Student: Which surface of the target does this nanobody cover?

Tutor: Mostly beta strands, with a few adjoining loop residues, on large ribosomal subunit protein bL21 from unclassified Candidatus Omnitrophota. Every structure and binding outcome here comes from computation, not measurement.

Student: The target sequence is: MFSIIQIGSEQFKVTQGDVIFTNRLKSDKDKTVAIDKVLYYENGTDVRIGQPFLKDVKVTAKVVDHVLDKKVFTFKYSRRKSSSMQKGHRQKLTSLNITKITAN

The starting nanobody is: EVQLVESGGGVVQPGGSLRLSCAASGFTIGDYIMYWYRQAAGIERELIASISPSGSTYYADSVKGRFTISRDNSENTMYLQMNSLRAEDTGLYYCVKPRDPTRILNEENGVWGQGTLVTVSS

Folding the sequences together gives this model.
Amino acid sequence: MFSIIQIGSEQFKVTQGDVIFTNRLKSDKDKTVAIDKVLYYENGTDVRIGQPFLKDVKVTAKVVDHVLDKKVFTFKYSRRKSSSMQKGHRQKLTSLNITKITAN
Amino acid sequence: EVQLVESGGGVVQPGGSLRLSCAASGFTIGDYIMYWYRQAAGIERELIASISPSGSTYYADSVKGRFTISRDNSENTMYLQMNSLRAEDTGLYYCVKPRDPTRILNEENGVWGQGTLVTVSS
């Protein structure tokens, strides 16, 4: 059983228990978030495709934490005296735990 | 080779306590967000706790106030102290390391230990 959900411009294929990392949300840690854009649901022979979104499938998540993406390379200590060593931009993310997927 | 080995599971009466351990090898445990998951019979797996590199913690509502996640970086080991255990805490407990980089943690995109069984029975 899984759903495809949309958060911002990103889509996620999820099942219950998954943790996803999306662009930073305003919701505080430990808050429950209802996902309003559910594109797809599948459970055995029960297959539903949104046009564009399913209203009869509810996806609920909890905010686990707010984190920074570690896509930056680790820069070893340099003998150069510049304090302006380039760090890559770290994307602000929110981790969500998918707690419930319910189809009516 | 990245490995996670859970231990400390056992049989305990309701109201009892257990301490689970997750020994990590092949990576530095303090560099990653680490997770504890629980799998009970007939139920989807549940995230129960996490600890970030900075020490920030998260707990599922079902365990908040009863369970404590911790880490000892010198031993490369994560712990889960479980107090006031209930019948519904029975299950197979896994520690999980995320794959880097990842936008999703699931069975395919994480490193999972073999699990340690906790049974709460009167």

Numbering is sequential along each chain, with no antibody scheme. Each variant changes the parent sequence, the best binder so far. In CDR2, the backbone of T57 hydrogen-bonds to target K29. How would you characterise T to Y at position 57?

Tutor: Predicted binding is essentially unchanged, so T57 stays. Tyrosine makes the same bond, probably because a backbone contact asks little of the side chain.

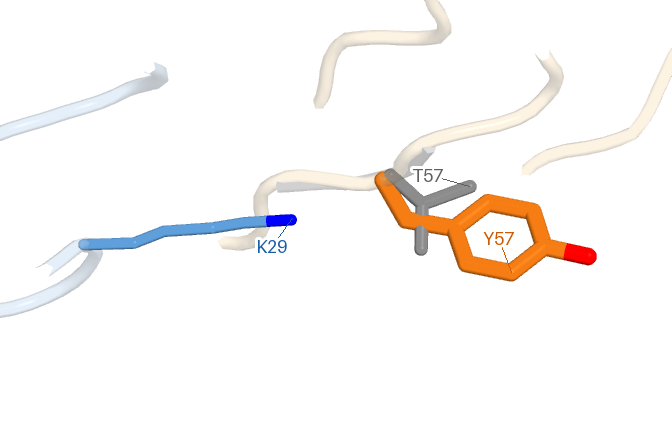
T to Y at position 57 beside target K29, with the old side chain gray, the new one orange and target residues blue. Here and below, any dashes link polar atoms that lie close in one sampled model; the text goes by what most predictions agree on, which may be fewer bonds.

Student: Binder Y58 rests against target V64. Does Y to R at position 58 outperform the parent sequence?

Tutor: No, it is predicted to underperform. The binder sits differently, and arginine finds no lasting contact. The aromatic ring may be needed to cover that nonpolar valine.

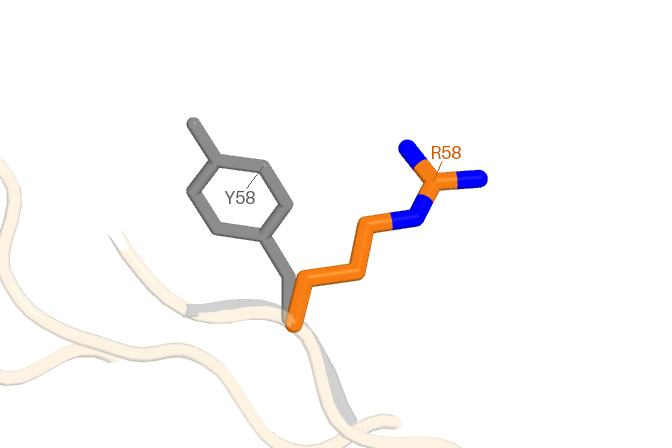
Y to R at position 58, with the old binder laid onto the new pose and no target residue close enough to draw.

Student: In CDR3, T102 only grazes target F21. Will T to Y at position 102 let the binder engage more strongly?

Tutor: No, far less strongly in the prediction, with no reliable placement of the binder. There may be too little room for a ring.

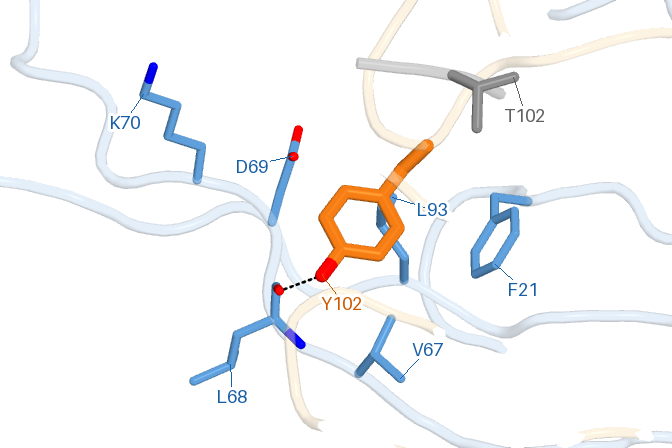
T to Y at position 102, near target F21, V67, D69 and L93.

Student: Binder L105 lies against target V19, and their backbones hydrogen-bond. What comes of L to W at position 105?

Tutor: Greatly impaired predicted binding, and the pose becomes uncertain. Tryptophan's bulk plausibly keeps the backbones from pairing.

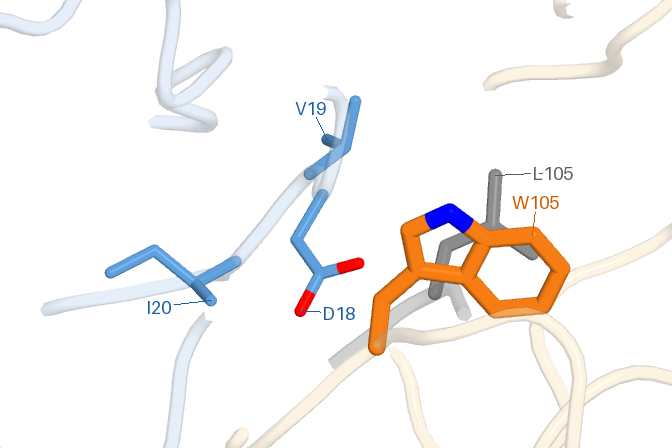
L to W at position 105, with target D18, V19 and I20.

Student: Take T to V at position 57 with Y to K at position 58, where the binder meets target K29 and V64. Is it fair to say this beats the parent sequence?

Tutor: No, its computed binding is weaker. The pose shifts, and neither new residue keeps a contact. The resemblance to arginine at 58 points toward the lost ring, but the changes are not separated.

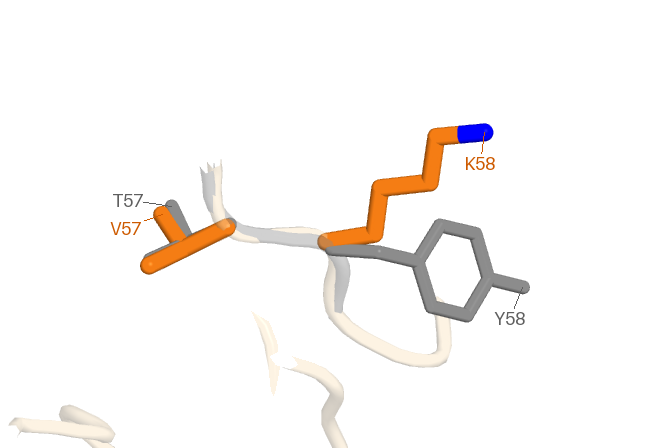
T to V at position 57 and Y to K at position 58, with the old binder laid onto the new pose and no target residue near enough to show.

Student: Binder I104 touches target I20, while binder E107 has no regular partner. Will I to V at position 104 with E to K at position 107 strengthen binding?

Tutor: No, it is expected to bind about as strongly, and neither change is kept. Valine still reaches target I20, and lysine makes no steady contact. A smaller branched hydrophobe seems adequate at 104.

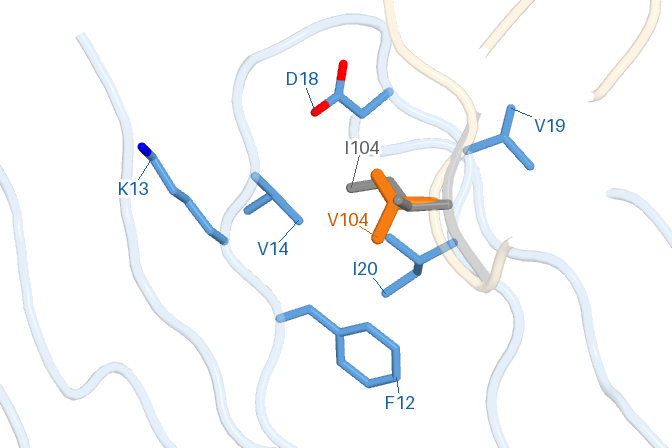
I to V at position 104, near target F12, D18, V19 and I20.

Student: Binder S56 hydrogen-bonds to target K29. How does S to K at position 56 fare together with I to M at position 104, the contact with target I20?

Tutor: Predicted binding is severely impaired, with no trustworthy pose. Lysine might repel target K29, or methionine might fit less well than a branched residue.

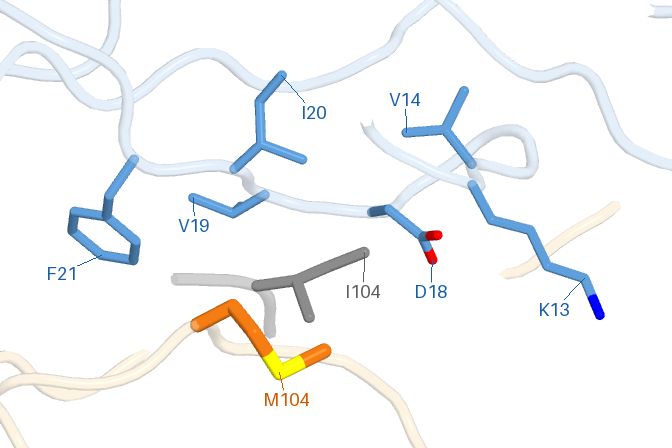
I to M at position 104, with the variant laid onto the parent's pose near target K13, D18 and I20.

Student: Does Y to D at position 58, replacing the ring on target V64, do better than the parent sequence?

Tutor: No, it is predicted to do far worse, and no dependable complex emerges. Aspartate offers little nonpolar surface, and nearby target D30 may repel it.

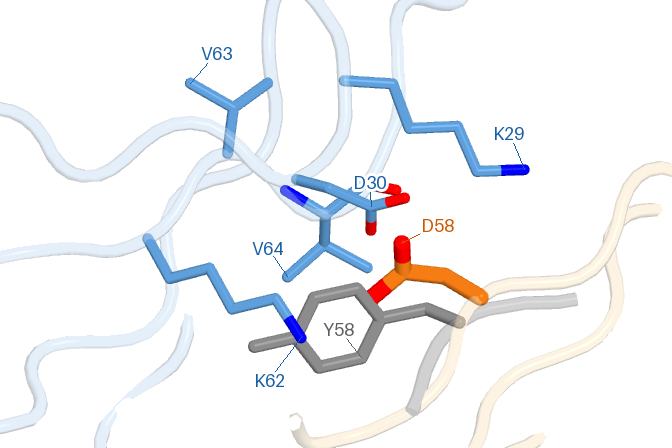
Y to D at position 58, among target K29, D30, K62 and V64.

Student: Binder R103 forms a salt bridge with target E10, lies against target F21 and hydrogen-bonds to that residue's backbone. Will R to G at position 103 tighten binding?

Tutor: No, modelled binding is much weaker, with no settled pose. Glycine removes the charge and packing surface, and its flexibility may loosen the backbone pairing too.

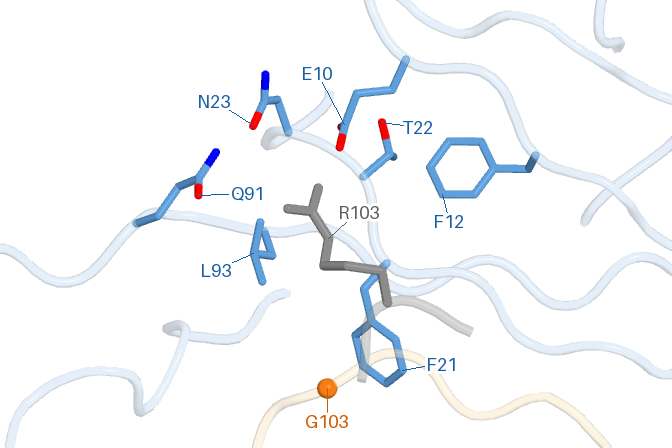
R to G at position 103, with the variant laid onto the parent's pose near target E10, F12 and F21.

Student: Binder Y59 just brushes target D30. What is the outcome of Y to H at position 59 plus R to Q at position 103, the partner of target E10 and F21?

Tutor: Greatly impaired binding is predicted, again without a reliable pose. Glutamine cannot form a salt bridge, which suggests, alongside the glycine result, that arginine matters. Histidine may also contribute to the loss.

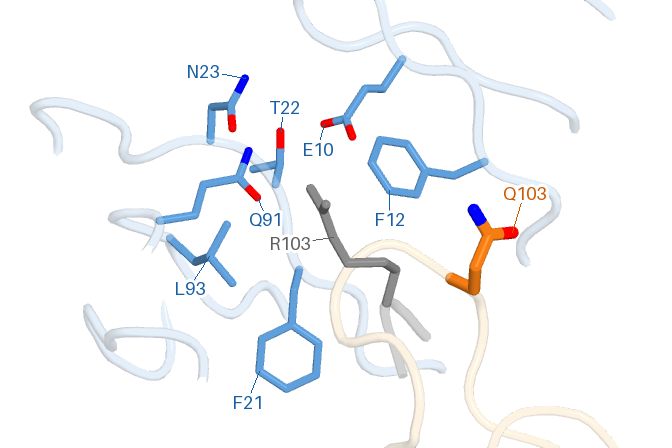
R to Q at position 103, with target E10, F12 and F21.

Student: Does I to Y at position 104, against target I20, outperform the parent sequence?

Tutor: No, it underperforms in the prediction, although tyrosine touches both target I20 and F12. The contacts alone do not explain the loss; perhaps the larger ring strains the loop.

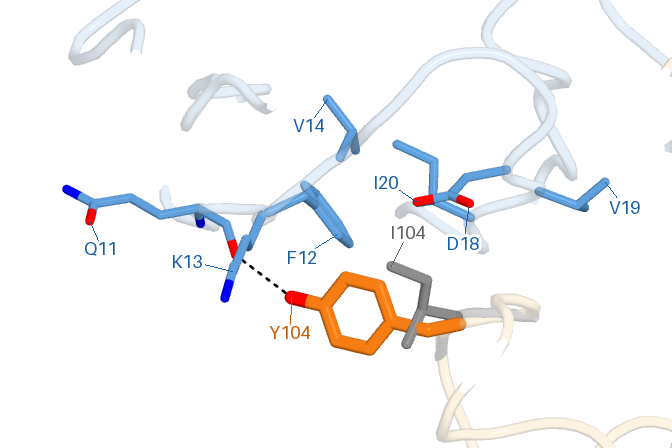
I to Y at position 104, near target F12, K13 and I20.

Student: In CDR3, P98 has no persistent target contact. Will P to L at position 98 let the binder engage more strongly?

Tutor: Yes, far more strongly by prediction, and this becomes the parent sequence. Leucine packs against target F21. Binder R103 gains a salt bridge with target D69 and loses a hydrogen bond to the F21 backbone, though their backbone pairing persists. Covering the aromatic ring probably helps, and removing proline may let the loop adjust.

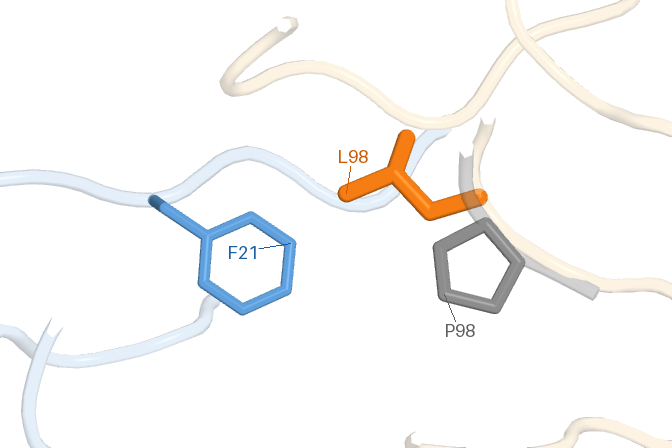
P to L at position 98, beside target F21.

Student: In this parent sequence, binder Y58 touches target V64, and binder D100 forms a salt bridge with target K70. How would you characterise Y to F at position 58 with D to E at position 100?

Tutor: Improved predicted binding, so both are carried forward. Phenylalanine packs against target K62 and V64, while glutamate holds no steady contact. A ring without the hydroxyl may suit the valine and the lysine's hydrocarbon stem, but neither change can be credited alone.

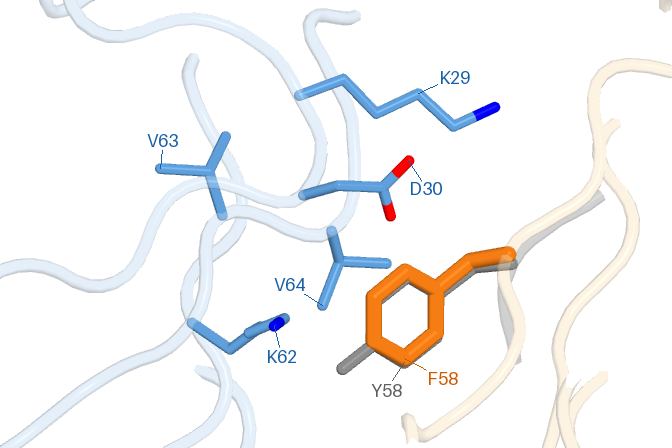
Y to F at position 58, near target K62, V63 and V64.

Student: Binder F58 now meets target K62 and V64, and binder I104 still meets target I20. Does F to Y at position 58 with I to Y at position 104 beat the parent sequence?

Tutor: No, it is predicted to fall short. Y58 keeps both contacts and Y104 adds target F12, but binder R103 loses its bridge to target D69. Tyrosine at 104 is also unfavorable alone, so it probably contributes.

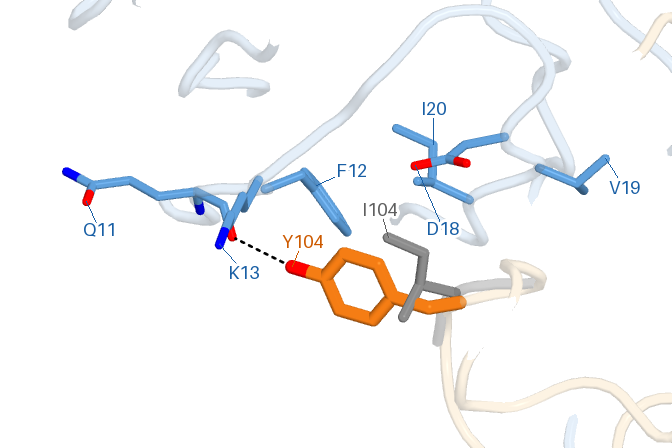
I to Y at position 104, with target F12, D18 and I20.

Student: Will I to K at position 104, again at target I20, give a stronger hold?

Tutor: No, a weaker one is expected. Lysine still touches target I20, hydrogen-bonds to the target K13 backbone and forms a salt bridge with target D18. However, binder R103 loses its bridge to target E10, and its backbone pairing and packing with target F21. The new bonds seem to cost more next door than they bring.

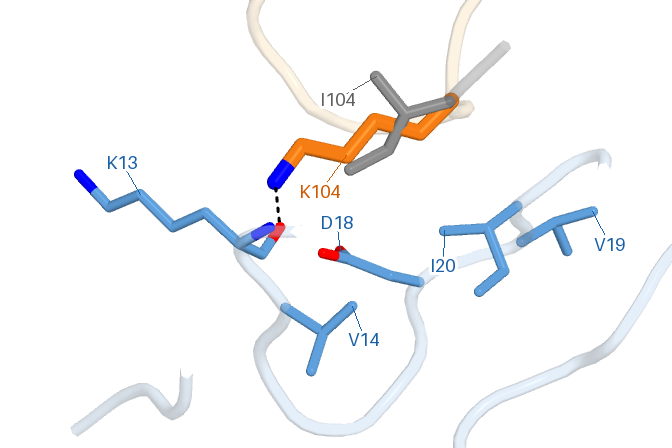
I to K at position 104, near target K13, D18 and I20.

Student: Binder S56 now hydrogen-bonds to target K29 and D65, and the binder's T57 backbone to target K29. What results from S to Q at position 56 with T to Q at position 57?

Tutor: Predicted binding is greatly impaired. Both bonds to target K29 survive, but the one to D65 disappears. Short serine may fit this spot better, although the pair leaves the cause unresolved.

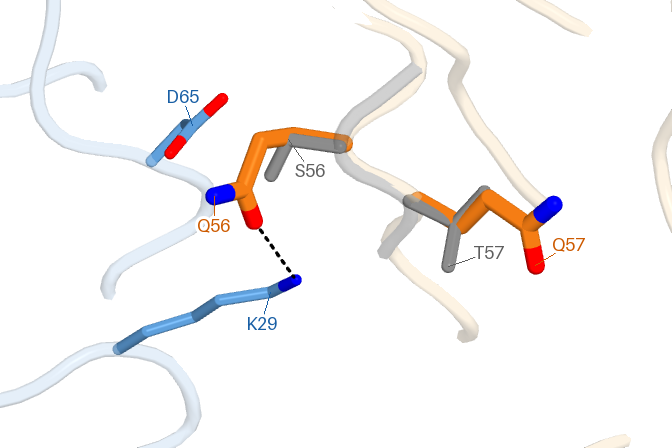
S to Q at position 56 and T to Q at position 57, with target K29 and D65.

Student: Which design is best overall?

Tutor: The one carrying P to L at position 98, Y to F at position 58 and D to E at position 100. Its predicted binding is far better than the starting nanobody's, and its interface is modelled with confidence.

Its sequence is: EVQLVESGGGVVQPGGSLRLSCAASGFTIGDYIMYWYRQAAGIERELIASISPSGSTFYADSVKGRFTISRDNSENTMYLQMNSLRAEDTGLYYCVKLREPTRILNEENGVWGQGTLVTVSS

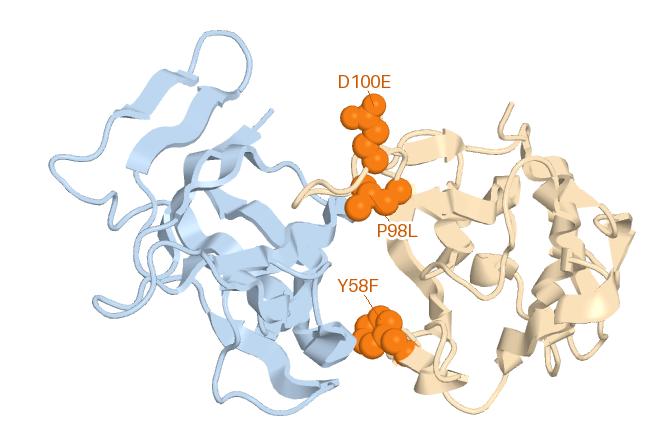
The whole final complex, with the target pale blue, the binder pale orange and side chains that differ from the start as orange spheres.

Student: What does this target want from a binder?

Tutor: The predictions favor a CDR3 that pairs its backbone with target V19 and F21 and covers that strand's nonpolar side chains. That means leucine at 98 against target F21, arginine at 103 reaching target E10 and D69, a compact branched hydrophobe at 104 on target I20, and leucine at 105 on target V19.

In CDR2, they favor serine at 56 and an aromatic ring at 58 over target K62 and V64, while 57 binds through its backbone and accepts tyrosine. Framework contacts, including salt bridges from binder D61 and K64 to target K62 and D30, persist but are untested.

The predictions argue against charge at 58, large rings at 102, 104 or 105, replacing R103, and new contacts that come at the expense of that arginine's.